# Designing a minibinder for a bacterial STAS/SEC14 domain-containing protein

The target is a bacterial STAS/SEC14 domain-containing protein.

Target sequence: MTIDVKGWPIVQMCFRGVITQPQFEHWLATLTDCIARNEPFAVITLSEEPLTLPDGYRQLEAVWYKQYKQPFASACKGLARIASDDAQFAKLNTPAMHKAWGCPYFVCRDLASAERWAAEQL

Starting minibinder: MTEEERRELEREAERVAEIYAREEERKGRSPEEARRLAERFKDDYIEYFEKHGLVAAFEYGFFSPN

This is the structural model for those sequences.
């Protein structure tokens, strides 16, 4: 309910509500499972307000990324982020954010744009 | 991180913080609270990349602070 993951090879991930540490860890395991398929895929992310992440989530992500950043960048052909307003769009669409990913990266305002772009990367 | 990279990161953060504060005010938040949230974002953004480098931006990119 808090993290909804669906679809393949375009994997849509929706984040909402109060995410617990076990739910966050399960989501990271789901990302690992995507990589383990050894097939190209793309990811679309969107968040609903309100969203609360567990204490220490950045550390959990950091541990995961040290191990999985390179395999993720190899298998994921595109990451599209859906922003709900101009502030979120600006935060996600910085030059630093574009450099952070080892795959093509796109920020948009609606699902149709995200789906079209993601399909083009596959 | 080079001095030039840090200055560009600061300019990016300031540009985003201005947009963030305006949007929060348009949504009805007080000017004081909007500025506080925007300053917190700016400080967190700069501090995170200074401490962890551009590689660690990967971790920051999935979620922003509340």
């Amino acid at each position: 309910m808090t993290i909804d993951v669906k679809g393949w090879p375009i994997v849509q991930m929706c984040f909402r509500g109060v995410i617990t540490q076990p739910q966050f860890e399960h989501w990271l395991a789901t990302l690992t499972d995507c990589i383990a398929r050894n097939e190209p895929f793309a990811v679309i992310t969107l968040s609903e307000e309100p969203l609360t992440l567990p204490d220490g989530y950045r550390q959990l992500e950091a541990v995961w990324y040290k191990q999985y950043k390179q395999p993720f960048a190899s298998a994921c052909k595109g990451l599209a982020r859906i922003a709900s307003d101009d502030a979120q769009f600006a935060k996600l669409n910085t030059p630093a954010m574009h450099k952070a990913w080892g795959c093509p990266y796109f920020v948009c305002r609606d699902l149709a744009s995200a789906e079209r772009w993601a399909a083009e990367q596959l | 991180m080079t001095e030039e990279e840090r200055r560009e990161l600061e300019r990016e953060a300031e540009r985003v913080a201005e947009i963030y504060a305006r949007e929060e005010e348009r949504k009805g938040r007080s000017p004081e609270e909007a500025r506080r949230l925007a300053e917190r974002f700016k400080d967190d953004y700069i501090e995170y990349f200074e401490k962890h480098g551009l590689v660690a931006a990967f971790e920051y990119g999935f979620f922003s602070p509340n």

All structures and outcomes here are computed predictions, not experimental measurements.

## The third helix and its neighbours

What do Val16→Gln and Glu59→Pro do together? The starting binder has no reliable placement, so neither original residue has known contacts. The variant is a poorer predicted binder and is dropped. Its placement is also uncertain. Proline may disturb the binder's third helix, but the two effects cannot be separated.

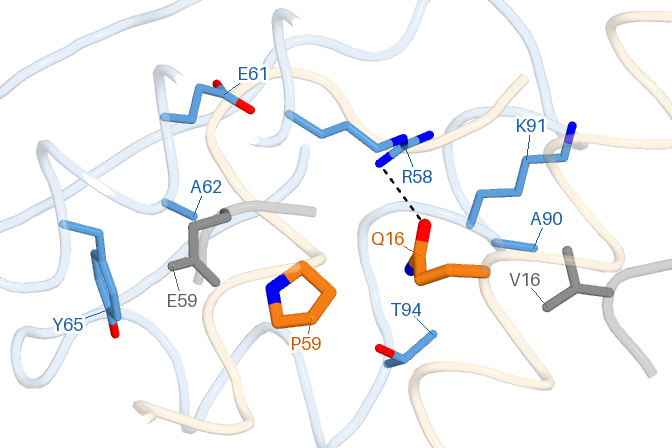
Val16→Gln and Glu59→Pro near target Glu61, Tyr65 and Lys91, with old side chains gray, new ones orange and target residues blue. Dashes in these pictures mark polar contacts in a single prediction; the text follows the consensus of the predictions, so the two can differ.

What about Glu59→His alone, at that same third-helix position? This substitution is expected to enhance affinity, and the variant becomes the parent sequence for the next trial. His59 rests against target Tyr57 and hydrogen-bonds to target Glu61. It probably helps by putting a hydrogen-bond donor where a negative charge would be repelled.

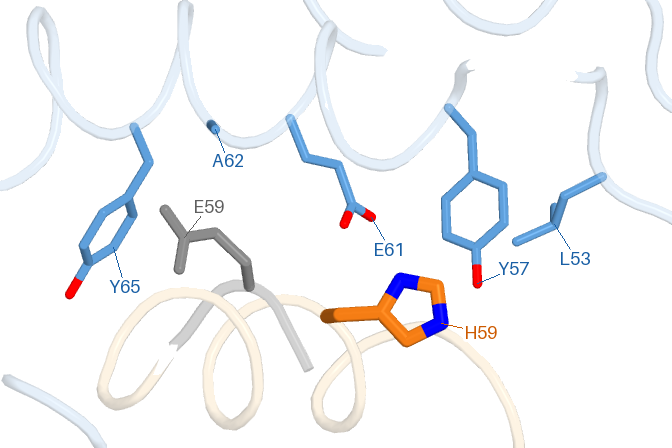
Glu59→His with target Tyr57 and Glu61.

How does the binder respond to Glu12→Phe with Phe58→Arg? Glu12, in the first helix, touches target Pro95, while Phe58, in the third, lies among target Trp27, Trp64, Tyr65 and Trp101. The result is a poorer predicted binder with no dependable placement. A charged arginine may suit that aromatic pocket badly, though either substitution could be responsible.

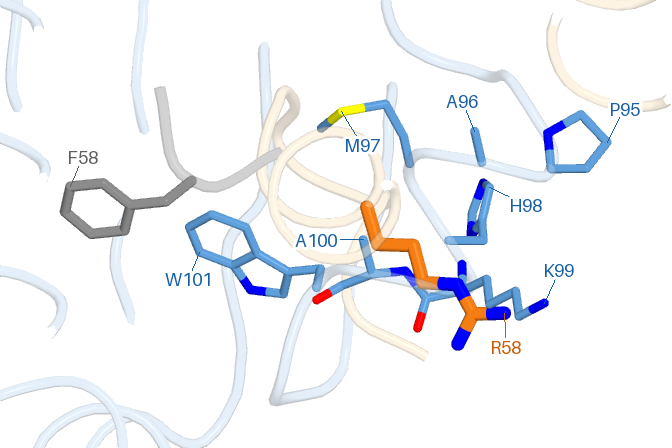
Glu12→Phe and Phe58→Arg in an overlay on the parent pose, showing the second substitution and target Met97 and Trp101.

What follows from Phe63→Gly? This binder loop residue contacts target Phe15, Phe24, Trp27 and Leu53. Removing its ring is expected to enhance affinity greatly, and the substitution is kept. Gly63 only grazes target Leu51, but the binder repositions: its Leu54 reaches target Ala96, its His59 reaches target Phe15, and its Phe58 backbone hydrogen-bonds to target Arg81. Some other contacts disappear. Less bulk and more flexibility may permit a better overall fit.

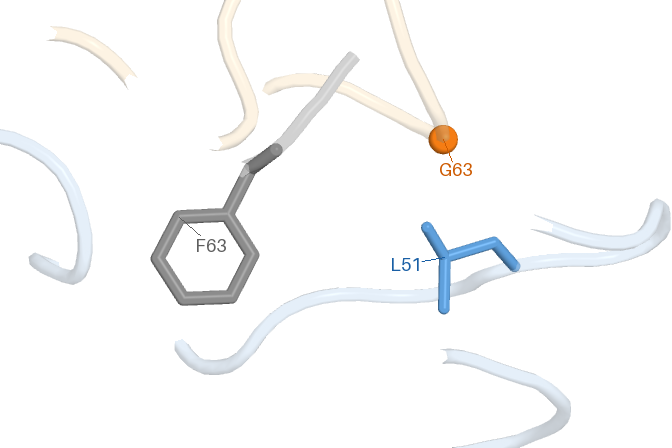
Phe63→Gly near target Leu51, with the old binder laid onto the new pose.

How do Glu12→Leu and Phe58→Trp fare? Binder Glu12 now hydrogen-bonds to the backbone of target Ala96 as well as touching Pro95. Binder Phe58 sits in a pocket that includes target Trp27, Leu31, Phe72 and Trp101. The pair makes a far poorer predicted binder, whose position can no longer be trusted. Leucine cannot form that side-chain hydrogen bond, and tryptophan may be too large.

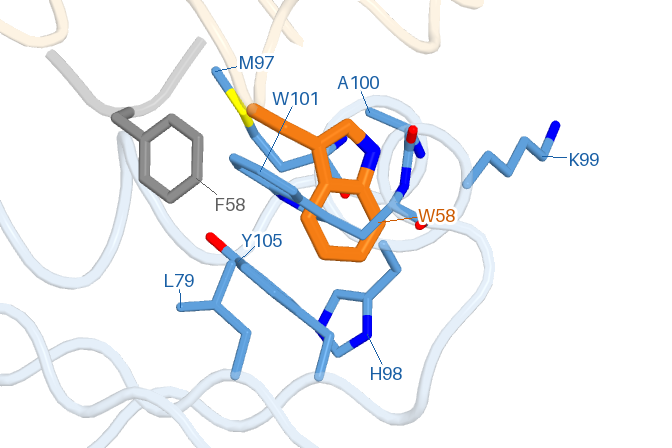
Phe58→Trp laid onto the parent pose, near target Leu79 and Trp101.

## The first helix and flanking contacts

Does Ile19→Leu matter? Binder Ile19 lies against target Asp86 and Ala90. The substitution is expected to reduce affinity and is discarded. Leu19 scarcely reaches target Ala90, and new contacts elsewhere do not compensate. The two side chains are equal in size, so isoleucine's branching near the backbone probably fits this spot better.

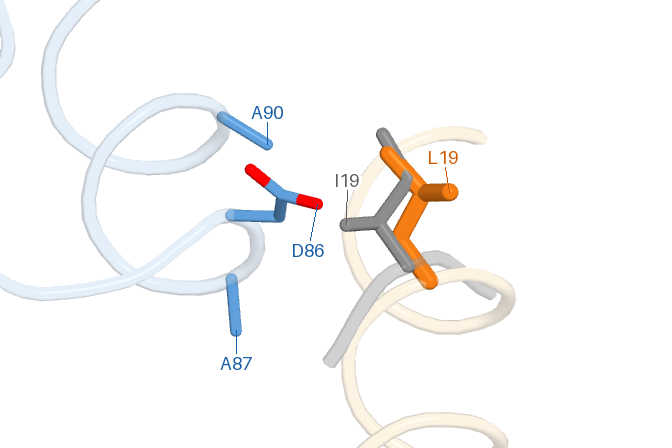
Ile19→Leu beside target Asp86 and Ala90.

What happens with Tyr60→Trp? Binder Tyr60, in the third helix, contacts target Arg58 and Met97. Predicted affinity is essentially unchanged, so tyrosine stays. Trp60 keeps target Met97 and trades Arg58 for Lys91, an exchange that seems to be about even.

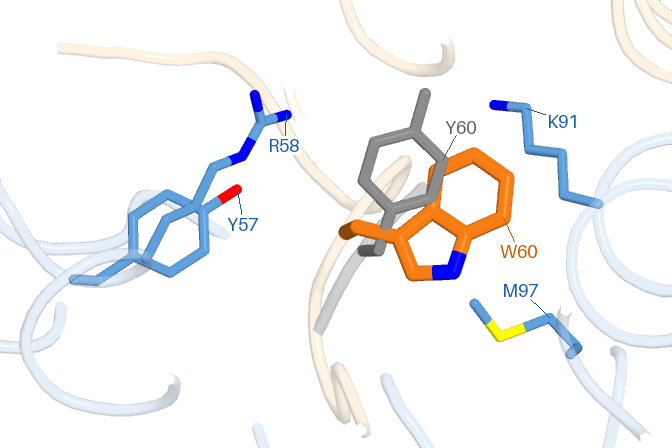
Tyr60→Trp among target Arg58, Lys91 and Met97.

What comes of pairing Tyr20→Val with Glu23→Asp in the first helix? Binder Tyr20 touches target Ala87 and Lys91. Binder Glu23 touches target Asp85 and Ala87, with its charge close to those of both Asp85 and Asp86. This variant is a better predicted binder and becomes the parent sequence. Val20 retains target Lys91, Asp23 hydrogen-bonds to the target Ala87 backbone, and binder Lys27 meets target Asp85. The like charges remain close, but the shorter side chains may together let the helix settle more snugly.

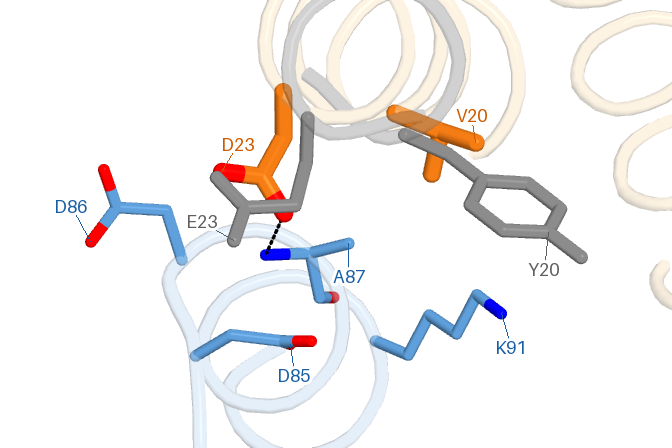
Tyr20→Val and Glu23→Asp with target Asp85, Asp86, Ala87 and Lys91.

Does Ser64→Gly make a difference? This binder loop residue only brushes target Leu51. The variant is an equivalent predicted binder and is not adopted. Gly64 has no lasting target contact, suggesting that the serine contributes little.

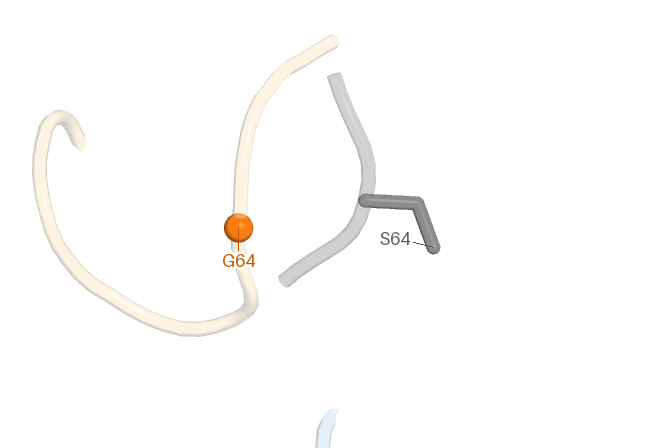
Ser64→Gly with the old binder laid onto the new pose and no target residue close enough to draw.

What is the effect of Glu12→Tyr with Leu54→Gln? Binder Glu12 contacts target Pro95 and the Ala96 backbone, while binder Leu54, in the third helix, rests on Ala96. Together the substitutions are expected to reduce affinity. Tyr12 keeps target Pro95 but lacks the hydrogen bond, and Gln54 makes only glancing contacts. This trial alone cannot show which loss matters.

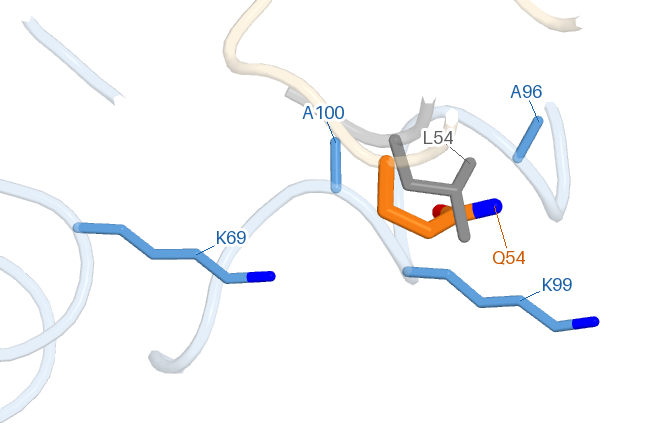
Leu54→Gln near target Ala96, Lys99 and Ala100.

How does Phe41→Trp compare? Binder Phe41, in the second helix, leans on target Lys91. Predicted affinity stays about the same, and the parent sequence is retained. Trp41 touches the same lysine, whose hydrocarbon stem apparently accepts either ring.

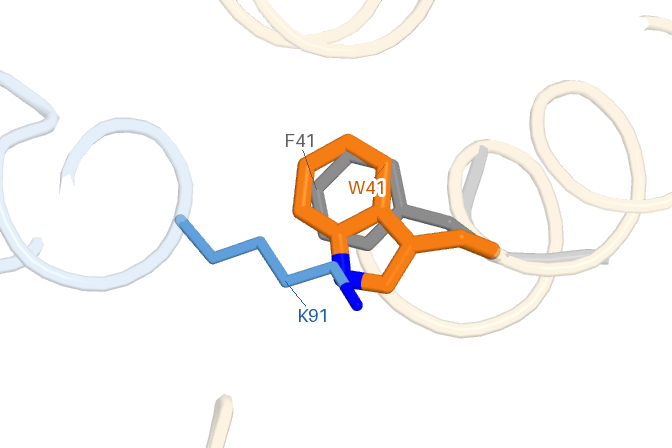
Phe41→Trp beside target Lys91.

What does Glu12→Tyr do by itself? It replaces the binder residue that touches target Pro95 and hydrogen-bonds to the Ala96 backbone. The variant is a much poorer predicted binder. Tyr12 still meets target Pro95, but the hydrogen bond is gone, as is the contact between binder Lys27 and target Asp85. Glutamate's polar interaction probably matters here, consistent with the setbacks in every trial that replaces it. The contacts do not explain why the loss is milder when binder Gln54 is present.

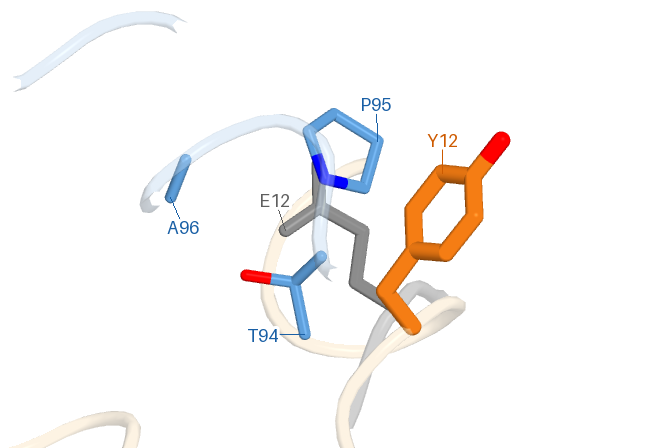
Glu12→Tyr near target Thr94, Pro95 and Ala96.

## The aromatic pocket and its rim

How do Ala56→Gly and Phe58→Arg behave together? Binder Ala56 touches target Tyr65 and Trp101. Binder Phe58 contacts target Trp27, Leu31, Trp64, Phe72 and Trp101, with a backbone hydrogen bond to Arg81. The combination is expected to reduce affinity sharply. The binder shifts, Gly56 hardly meets target Tyr65, and Arg58 contacts just Tyr65 and Trp101. The pocket likely disfavors a charge, and glycine may also loosen the helix.

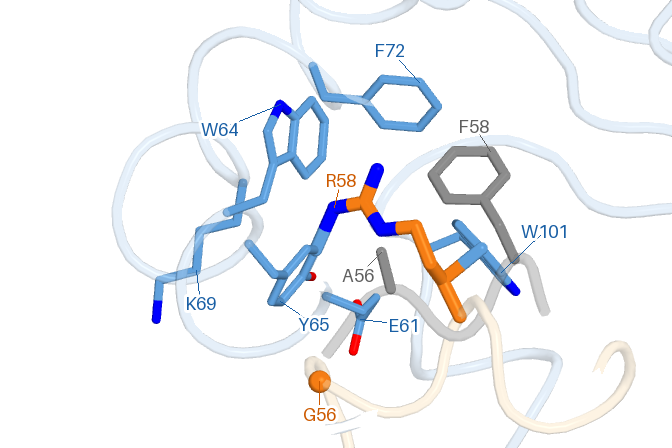
Ala56→Gly and Phe58→Arg near target Trp64, Tyr65 and Trp101, with the old binder laid onto the new pose.

What happens when Phe41→Trp, Leu54→Gly, Val55→Ala and Phe58→Met are combined? Binder Phe41, Leu54 and Val55 touch target Lys91, Ala96 and Tyr65, respectively, and Phe58 occupies the aromatic pocket. The variant is a better predicted binder, and all four substitutions carry forward. Trp41 stays on target Lys91, Gly54 makes little contact, and Ala55 meets target Ala62 and Tyr65. Met58 nestles against target Trp27, Glu61, Trp64, Tyr65 and Trp101, while binder Tyr48 gains a hydrogen bond to target Glu61. A flexible, nonpolar methionine with smaller neighbours may seat the helix better. Phe41→Trp is neutral alone, which points toward the other three without singling out any.

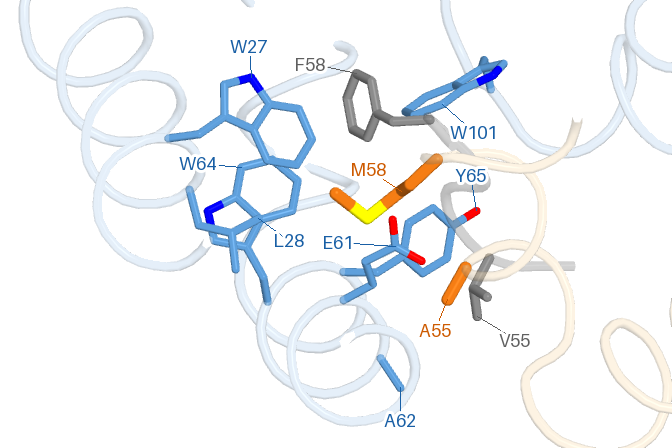
Val55→Ala and Phe58→Met with target Trp27, Ala62, Trp64, Tyr65 and Trp101.

What about Val16→Ala with Tyr48→Glu? Binder Val16, in the first helix, touches target Ala90 and Lys91. Binder Tyr48, in the second, lies against target Arg58 and hydrogen-bonds to Glu61. These substitutions are expected to enhance affinity and enter the parent sequence. Ala16 keeps target Ala90, and Glu48 forms a salt bridge with target Arg58. The charge pairing is a plausible cause, though the smaller residue at binder position 16 may also contribute.

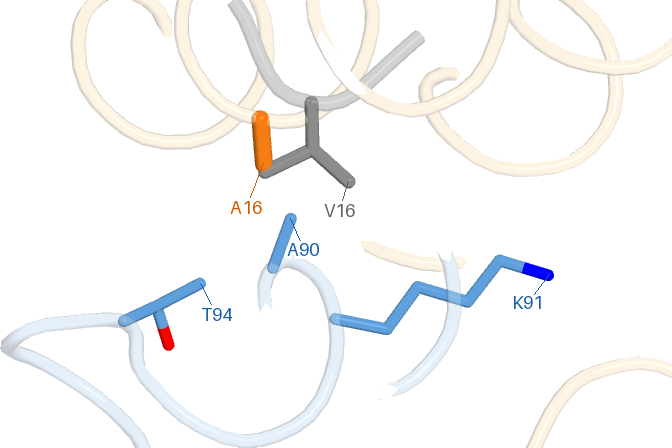
Val16→Ala near target Ala90, Lys91 and Thr94.

Does His52→Gln change anything? Binder His52, in the second helix, makes only faint contact with target Ala62. Affinity is expected to remain similar, so histidine stays. Gln52 skims target Ala62 and Lys66, and the position seems too peripheral for this exchange to matter.

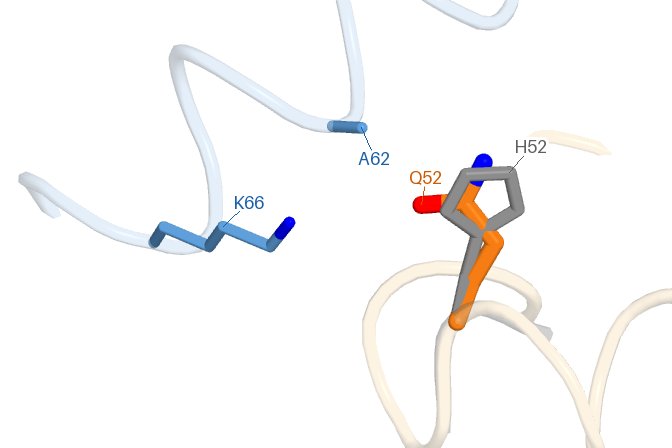
His52→Gln near target Ala62 and Lys66.

## The interface as a whole

The best design is the parent sequence produced by Val16→Ala and Tyr48→Glu. It is a far better predicted binder than the start, with a confidently modelled interface.

Final minibinder: MTEEERRELEREAERAAEIVARDEERKGRSPEEARRLAERWKDDYIEEFEKHGGAAAMHYGFGSPN

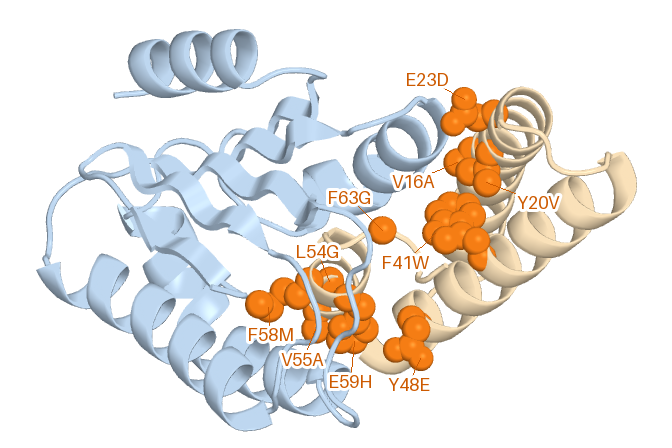
The final complex, with the target pale blue, the binder pale orange and side chains that differ from the start as orange spheres.

The predictions favor nonpolar side chains in the target's aromatic regions: binder Met58 among target Trp27, Trp64, Tyr65 and Trp101, and binder Phe62 against target Phe15, Phe24, Trp27, Leu51 and Leu53. Nearby, they favor glycine at binder position 63 and histidine at 59, which hydrogen-bonds to target Glu61.

Along the first helix, the preferred design uses Glu12 to bond with the target Ala96 backbone, and compact Ala16, Ile19 and Val20 against the target's Asp86 to Lys91 stretch. Binder Asp23 bonds to the target backbone there. Salt bridges join binder Lys27 to target Asp85, and binder Asp44 and Glu48 to target Arg58. Either phenylalanine or tryptophan serves at binder position 41.

The predictions argue against tyrosine at binder position 12, leucine at 19 and phenylalanine at 63. Arginine or tryptophan at 58, proline at 59, and phenylalanine or leucine at 12 also look unfavorable, although each appears only alongside another substitution.